Engineer: The target is a peptidylprolyl isomerase from Cafeteria roenbergensis, possibly just one domain of it: MAAAASGAAGAAATPREGAAKPDASGSEPADEGVTMETLHPGDATSYPKDGMTVRVHYETMIEGENLKIDSSRDRKVPLEFRVGLGQVIPGLDVAMKRMSRGQRAKLTIPAAMAYGARGYPPIIPPGAALVMDVELISFA

The starting binder is an antibody Fv: VH: QVQLKESGPGILQPSQTLSLTCSFSGFSTTDPLNKISWIRQPSGKGLEWLAHIWSDGTTIYNPSLKSRLKISKDTSNNQVFLKITSVDTADTATYYCVQRSEGYWGQGTSVTVSS VL: DIVLTQSPGSLAVSLGQRATISCRASESVQEGKYKFLHWYQQKPGQPPKLLIYRASYRLSGIPDRFSGSGSRTDFTLTINPVEADDVATYYCQQDKNGVLTFGAGTKLEIK

Backbone model:
């Protein structure tokens, strides 16, 4: 599995505080073109807020590709980050605030909320949308 | 702006341990795709990858050199380290620290293992 | 390890003409549509610079006279037209399964 990073990852748009409602089974719109389909419901009462540290498992594909390009599950190490601080792509930041504890969801993230027109060479090409399978394990 | 700078001893004698430091700035260390790599190049020769370290601390090593390599990091100081044990003249090379997104390479540090 | 064989080892090309550099992998460096083959340029005294990634995507700032193509085991870097600034050694590199290997390089010279 190849990995490389630009210094600009996740530094783009200001995270949006959505009027996100309790998570539910099925697909629902998310801010700025990010869509979310619940795979396993969470507790529907506990949602992360900006500044909180979340722990997630995720698997990432480029939309339209039949290849997992990154996976925290394969490494057996959850990803930890602080919500809303641009430490990850904007689409993941905004999705965290709309996921309840224990929820697993499939996110479709447009390029503008991912790595944009620049991409993330050599892994993510320009203009690529991402599909992420994300499980919110915990947060504090 | 992304910057990477390698530092090392310059000259070693055989059997010693080579210790290299990469100091970097200008990119997120929390993005899960972020990783830092060490790649070396003997004078006038090709490139050889040595190791990767991801932001989560996961590491992968070149299998042919694995027993002699240790990569580690200090996230709070934006540094990545590489150690190569039991060096010999074949380890003489320029060593590069690489953040591969957008082709960011340090300028390299020259290491000579004296004969 | 996946072995990358570049040809030719060196190449002399007149200004304005086309240079073609081949890279053959000992096994497929592609899975689905995802190609694990990249091209670097290295000028004397400088670190390598990424030119082309995933076989055919130019890195931002790379002139469109550089192009890449190919699939599975056979890949090509094309420089057309060649300019004086292109004098360098070119390397292909693969990263399938996270293990990196490089071709031996192709030196491009003018004339």
């Amino acid at each position: 599995m190849a990995a490389a990073a630009s210094g600009a990852a996740g530094a783009a748009a200001t995270p949006r505080e959505g009027a996100a409602k309790p998570d539910a089974s099925g697909s629902e719109p998310a801010d700025e073109g990010v869509t979310m389909e619940t795979l396993h419901p969470g507790d529907a009462t506990s949602y992360p807020k900006d500044g909180m540290t979340v722990r997630v498992h995720y698997e990432t594909m480029i939309e339209g590709e039949n290849l997992k390009i990154d996976s925290s599950r394969d490494r057996k190490v959850p990803l930890e980050f602080r919500v809303g601080l641009g430490q990850v792509i904007p689409g993941l930041d905004v999705a965290m605030k709309r996921m309840s504890r224990g929820q697993r969801a499939k996110l479709t993230i447009p390029a503008a909320m991912a790595y944009g027109a620049r991409g993330y060479p050599p892994i993510i090409p320009p203009g690529a949308a991402l599909v992420m399978d994300v499980e919110l394990i915990s947060f504090a | 702006q992304v910057q990477l700078k390698e530092s090392g001893p310059g000259i070693l004698q055989p059997s010693q341990t080579l210790s290299l430091t990469c100091s970097f700035s200008g990119f997120s260390t929390t993005d899960p795709l972020n990783k830092i790599s060490w790649i070396r190049q003997p004078s006038g020769k090709g490139l050889e990858w040595l190791a990767h370290i991801w932001s989560d601390g996961t590491t992968i090593y070149n299998p042919s050199l694995k027993s002699r390599l240790k990569i580690s990091k200090d996230t709070s100081n934006n540094q990545v380290f590489l150690k190569i044990t039991s060096v010999d003249t074949a380890d003489t090379a320029t060593y590069y620290c690489v953040q591969r997104s957008e082709g960011y390479w340090g300028q390299g540090t020259s290491v000579t293992v004296s004969s | 390890d996946i072995v990358l064989t570049q040809s030719p080892g060196s190449l002399a090309v007149s200004l304005g003409q086309r240079a073609t550099i081949s890279c053959r992998a000992s096994e497929s460096v592609q899975e689905g549509k995802y190609k694990f083959l990249h091209w670097y340029q290295q000028k004397p005294g400088q670190p390598p610079k990424l030119l082309i990634y995933r076989a055919s995507y130019r890195l931002s700032g790379i002139p469109d006279r550089f192009s890449g193509s190919g699939s599975r085991t056979d890949f090509t870097l094309t420089i057309n037209p060649v300019e004086a600034d292109d004098v360098a050694t070119y390397y292909c590199q693969q990263d399938k399964n996270g293990v990196l290997t490089f071709g031996a390089g192709t030196k491009l010279e003018i004339k």

Where does it sit?

Analyst: Mostly on loops. Heavy CDR-H1 lies against target Tyr58, Leu79, Tyr115 and Tyr120, while CDR-H2 meets target Arg75. The light chain covers the target's proline-rich stretch from Pro121 to Pro126 and the region around Leu67. Numbering is sequential along each chain, and residues not marked heavy or light are the target's. The structures are models and the binding effects are predicted from them, so neither is measured.

Engineer: What does light G32K do?

Analyst: Predicted affinity rises. The glycine in CDR-L1 has no consistent contact, whereas lysine rests against Asn66 and hydrogen-bonds to its backbone, so the added reach probably helps. Light Arg54 also trades its salt bridge with Glu65 for a hydrogen bond to the Pro122 backbone. This variant becomes the incumbent, the design to beat.

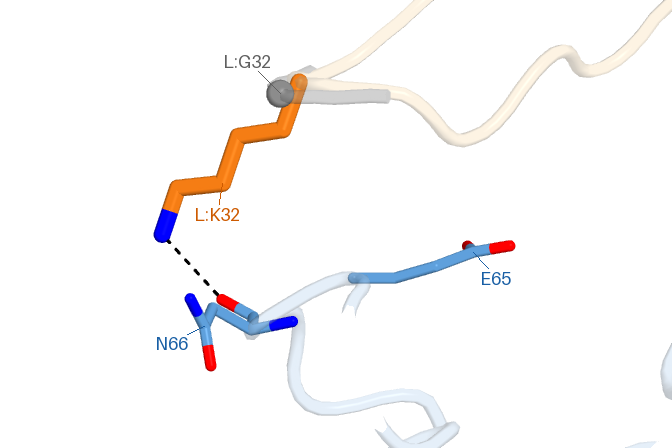
Light G32K beside Glu65 and Asn66, with the old side chain gray, the new one orange and target residues blue. In every panel, a dashed line is a polar contact in that particular model; the discussion ignores those that don't recur across predictions.

Engineer: And heavy D56A, in CDR-H2?

Analyst: A large predicted loss. The aspartate forms a salt bridge with Arg75, and with alanine the complex has no reliable modelled arrangement. A methyl group cannot pair with arginine, which suggests that the charge pair anchors this loop.

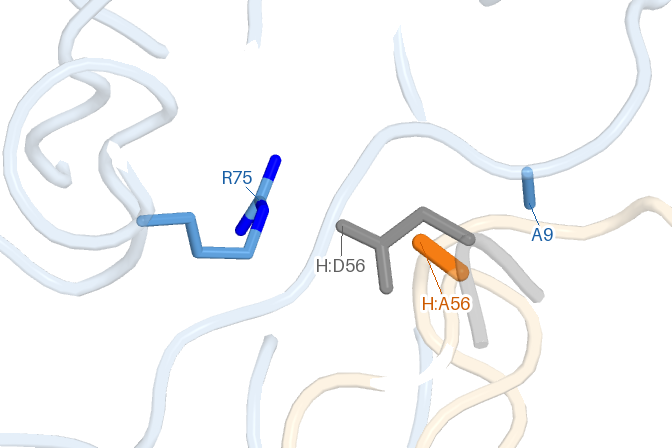
Heavy D56A with target Ala9 and Arg75.

Engineer: How about heavy R100T?

Analyst: Computed binding is essentially unchanged. Arginine and threonine alike only graze Pro121 and Pro122 from CDR-H3, so the long, charged side chain seems to add little. The incumbent stays.

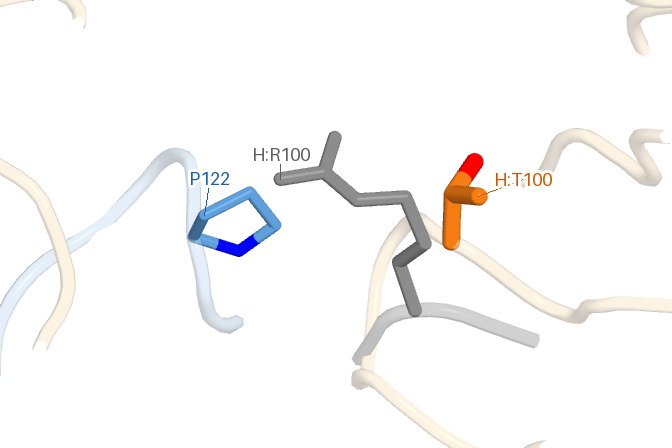
Heavy R100T with target Pro122.

Engineer: What happens with heavy P32M?

Analyst: It comes out far behind in the prediction. The CDR-H1 proline nestles against Tyr58 and Leu79, but methionine keeps only Leu79 and the binder shifts. Heavy Arg100 replaces heavy Ser101 against Tyr120, heavy Glu102 loses its salt bridge with Arg118, and light Arg54 returns to Glu65. A flexible hydrophobic chain apparently cannot replace the compact ring.

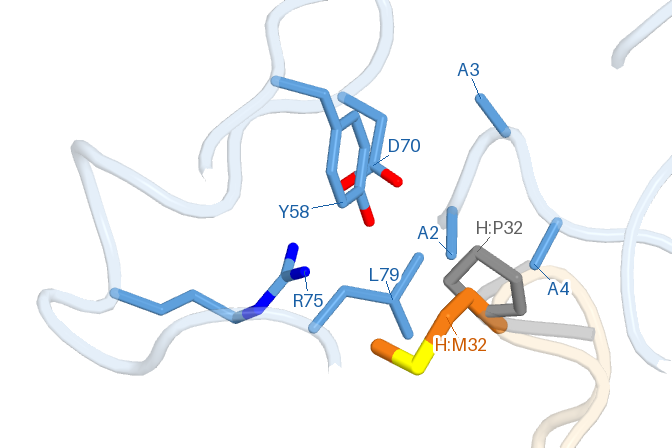
Heavy P32M with target residues including Tyr58, Asp70, Arg75 and Leu79.

Engineer: What about heavy T30V together with light Y57T?

Analyst: Predicted affinity falls. Valine still touches Gln87 but lacks the hydroxyl with which threonine can hydrogen-bond to that backbone. In CDR-L2, the tyrosine lies against Pro125 and Pro126, while the smaller threonine reaches only Pro126. Light Arg54 also leaves Pro122 for Glu65. Either substitution could be responsible.

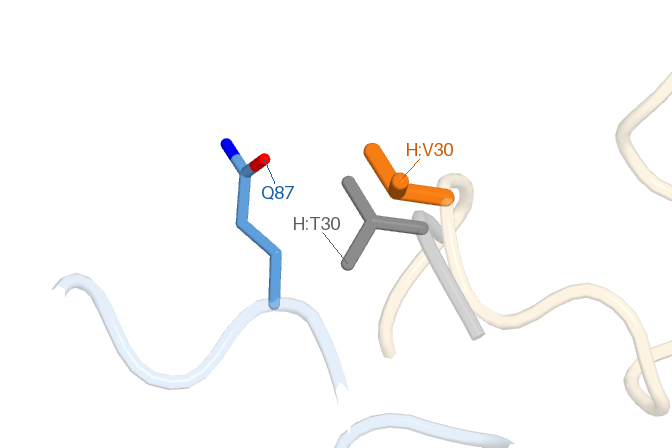
Heavy T30V with target Gln87.

Engineer: And heavy W54Y with light R54H?

Analyst: Computed binding goes down sharply, and no convincing pose emerges. In the incumbent, heavy Trp54 touches Ala8, and light Arg54 rests on Pro122 and hydrogen-bonds to its backbone. Histidine is shorter and mostly uncharged, so it may miss that bond, but the two effects cannot be separated.

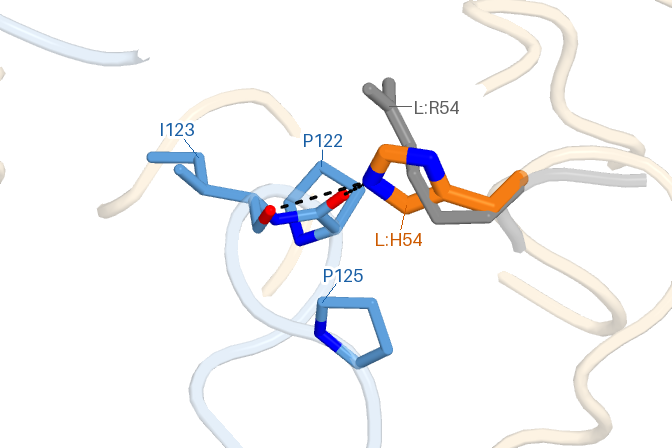
Light R54H with target Pro122, Ile123 and Pro125.

Engineer: What does heavy P32A give?

Analyst: Predicted affinity falls steeply. The proline's fit against Tyr58 and Leu79 gives way to an uncertain placement of the whole binder. Since both a smaller and a longer side chain fare badly, proline's shape or its constraint on the loop probably matters.

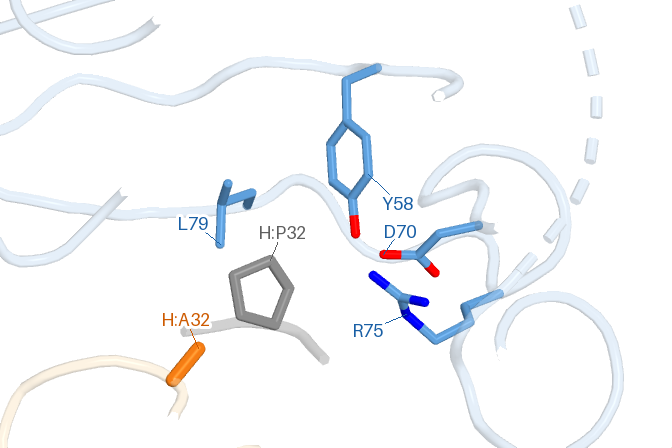
Heavy P32A laid onto the earlier design's pose, with target Tyr58, Asp70, Arg75 and Leu79.

Engineer: How does heavy R100N with light V99L fare?

Analyst: The pair comes out ahead in the prediction, and both carry forward. The contacts do not explain why. Heavy Asn100 only brushes Pro121 and Pro122, as arginine does, and neither valine nor leucine in CDR-L3 touches the target consistently. Neither substitution can be credited alone.

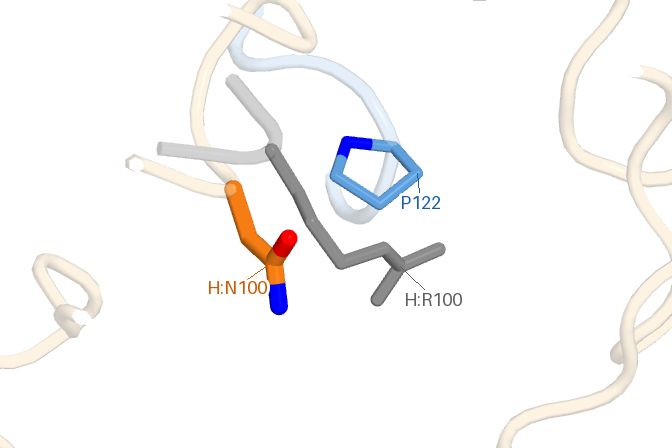
Heavy R100N with target Pro122.

Engineer: What about heavy D56S?

Analyst: That is a predicted loss. The salt bridge with Arg75 dwindles to a glancing contact. Serine is polar but short and neutral, so this result, like alanine's, points to a need for negative charge.

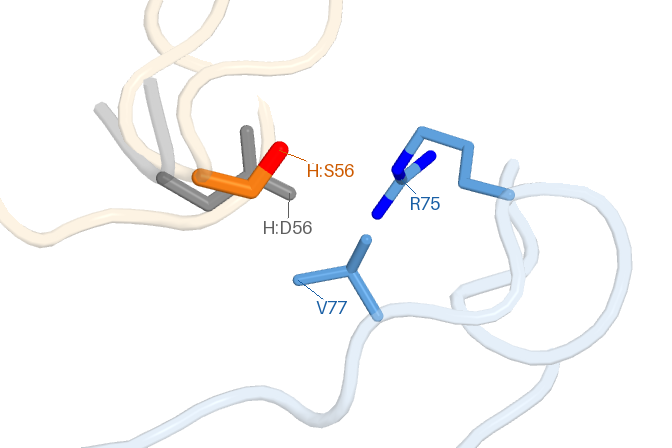
Heavy D56S with target Arg75 and Val77.

Engineer: And light R54K?

Analyst: Computed binding goes down. In this incumbent, the arginine only skims Pro122 and Ile123, while lysine hydrogen-bonds to the Pro122 backbone and leans on Ile123. However, light Tyr34 loses its contact with Ile69 and its hydrogen bond to the Ile123 backbone, picking up Glu65 instead. Disturbing that tyrosine may cost more than lysine adds.

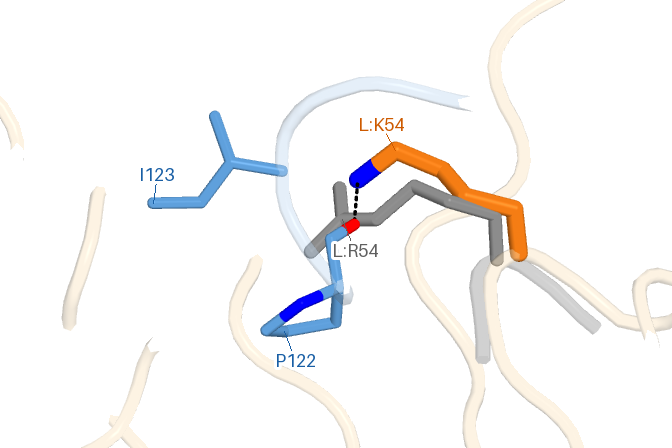
Light R54K with target Pro122 and Ile123.

Engineer: What does heavy W54R do?

Analyst: It brings a predicted gain and becomes the incumbent. Tryptophan has no stable contact at this stage, whereas arginine forms a salt bridge with Asp70 and lies against Arg75. Heavy Asp56 also gains contact with Val77. The two arginines bring like charges close together, but the neighbouring aspartates plausibly offset the repulsion.

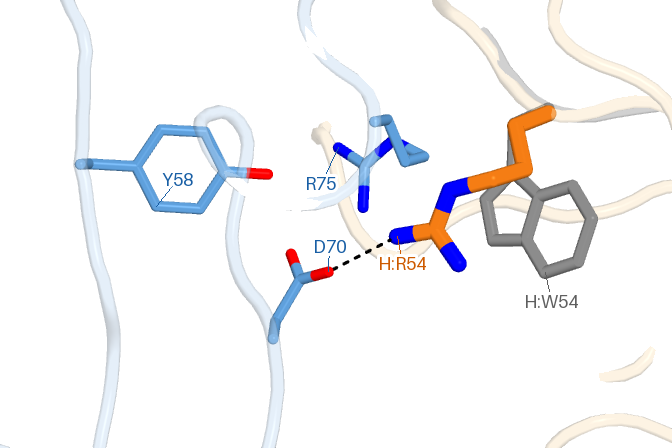
Heavy W54R with target Tyr58, Asp70 and Arg75.

Engineer: And heavy R54D?

Analyst: Predicted affinity falls a long way, with no dependable pose. Aspartate might seem a natural partner for Arg75, but it gives up the bridge to Asp70 and would probably repel that residue.

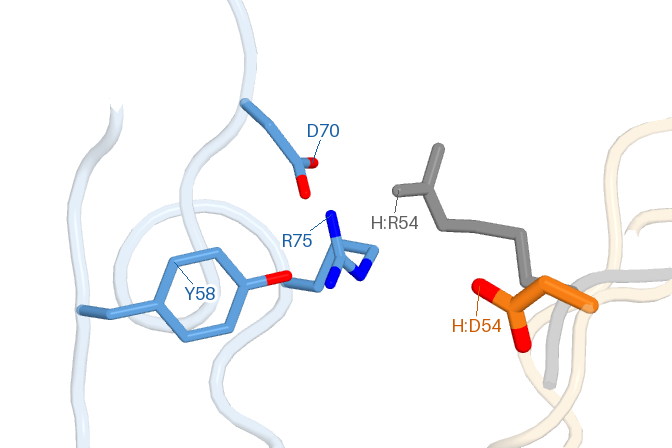
Heavy R54D laid onto the earlier design's pose, with target Tyr58, Asp70 and Arg75.

Engineer: What about heavy R54N?

Analyst: This also lands far behind in the prediction, without a settled pose. Asparagine cannot form the Asp70 salt bridge, but it is neutral, so repulsion cannot be the whole story. Uncharged tryptophan does support a pose, which suggests that size matters along with charge.

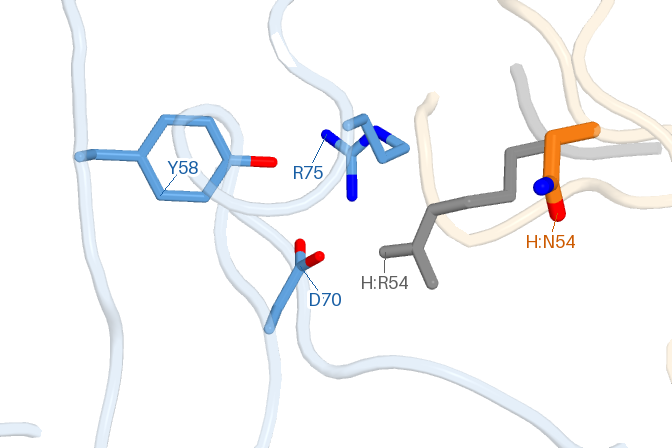
Heavy R54N with target Tyr58, Asp70 and Arg75.

Engineer: How does heavy P32T with light Y53K do?

Analyst: The predicted loss is large, and the binder has no clear placement. The pair removes both the proline against Tyr58 and Leu79 and a framework tyrosine lying across Pro121, Pro122 and Pro125. Aromatic rings pack well on prolines, so lysine may hurt, but the other variants at heavy 32 suggest that losing proline could be enough.

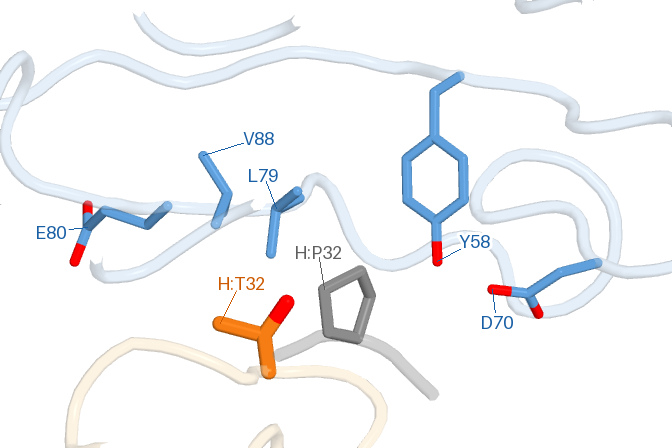
Heavy P32T laid onto the earlier design's pose, with target residues including Tyr58, Leu79 and Val88.

Engineer: And heavy N34G?

Analyst: Computed binding goes down. Both residues make only marginal contact with Tyr120, so the contacts offer no explanation. Glycine may loosen CDR-H1.

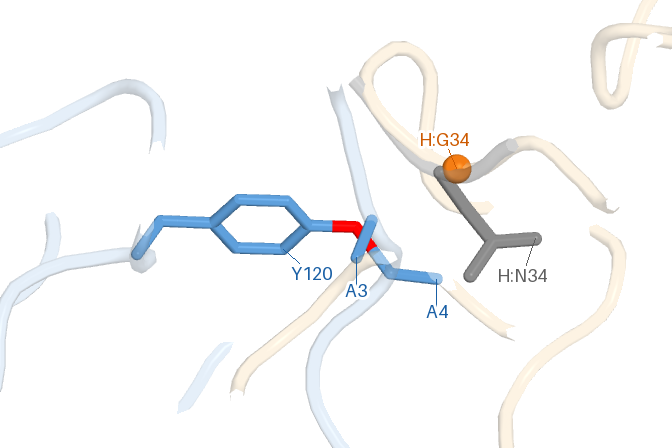
Heavy N34G with target Ala3, Ala4 and Tyr120.

Engineer: Which design is best overall?

Analyst: The one carrying heavy W54R and R100N with light G32K and V99L. It comes out far ahead of the start in the prediction, with a confidently modelled interface: VH: QVQLKESGPGILQPSQTLSLTCSFSGFSTTDPLNKISWIRQPSGKGLEWLAHIRSDGTTIYNPSLKSRLKISKDTSNNQVFLKITSVDTADTATYYCVQNSEGYWGQGTSVTVSS VL: DIVLTQSPGSLAVSLGQRATISCRASESVQEKKYKFLHWYQQKPGQPPKLLIYRASYRLSGIPDRFSGSGSRTDFTLTINPVEADDVATYYCQQDKNGLLTFGAGTKLEIK

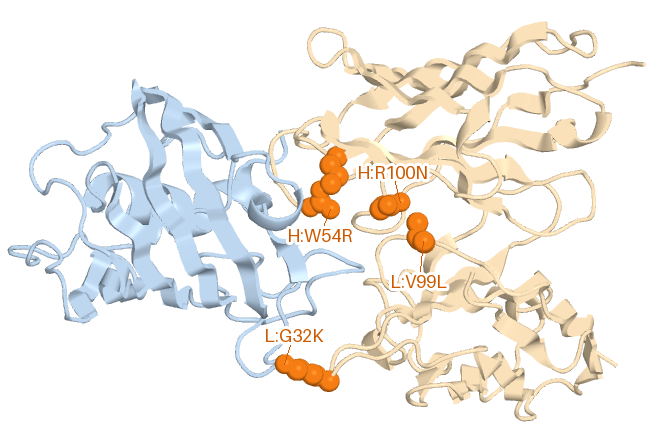
The final complex, with the target pale blue, the binder pale orange and side chains that differ from the start as orange spheres.

Engineer: What does this target want from a binder?

Analyst: The predictions favor proline at heavy 32 against Tyr58 and Leu79, a long positive side chain at heavy 54 for Asp70, and an acid at heavy 56 for Arg75. They also favor lysine at light 32, reaching the Asn66 backbone, and arginine at light 54, although its partners vary.

Other contacts look worth keeping, on less direct evidence. Heavy Leu33 sits among Tyr115, Tyr120, Ile123 and Ile124, heavy Glu102 pairs with Arg118, and heavy Thr30 bonds to the Gln87 backbone. Light Tyr34, Tyr53 and Tyr57 cover the hydrophobic and proline-rich surface.

The predictions argue against replacing heavy Pro32, neutralizing heavy 56, and putting a short polar or acidic residue at heavy 54 or glycine at heavy 34.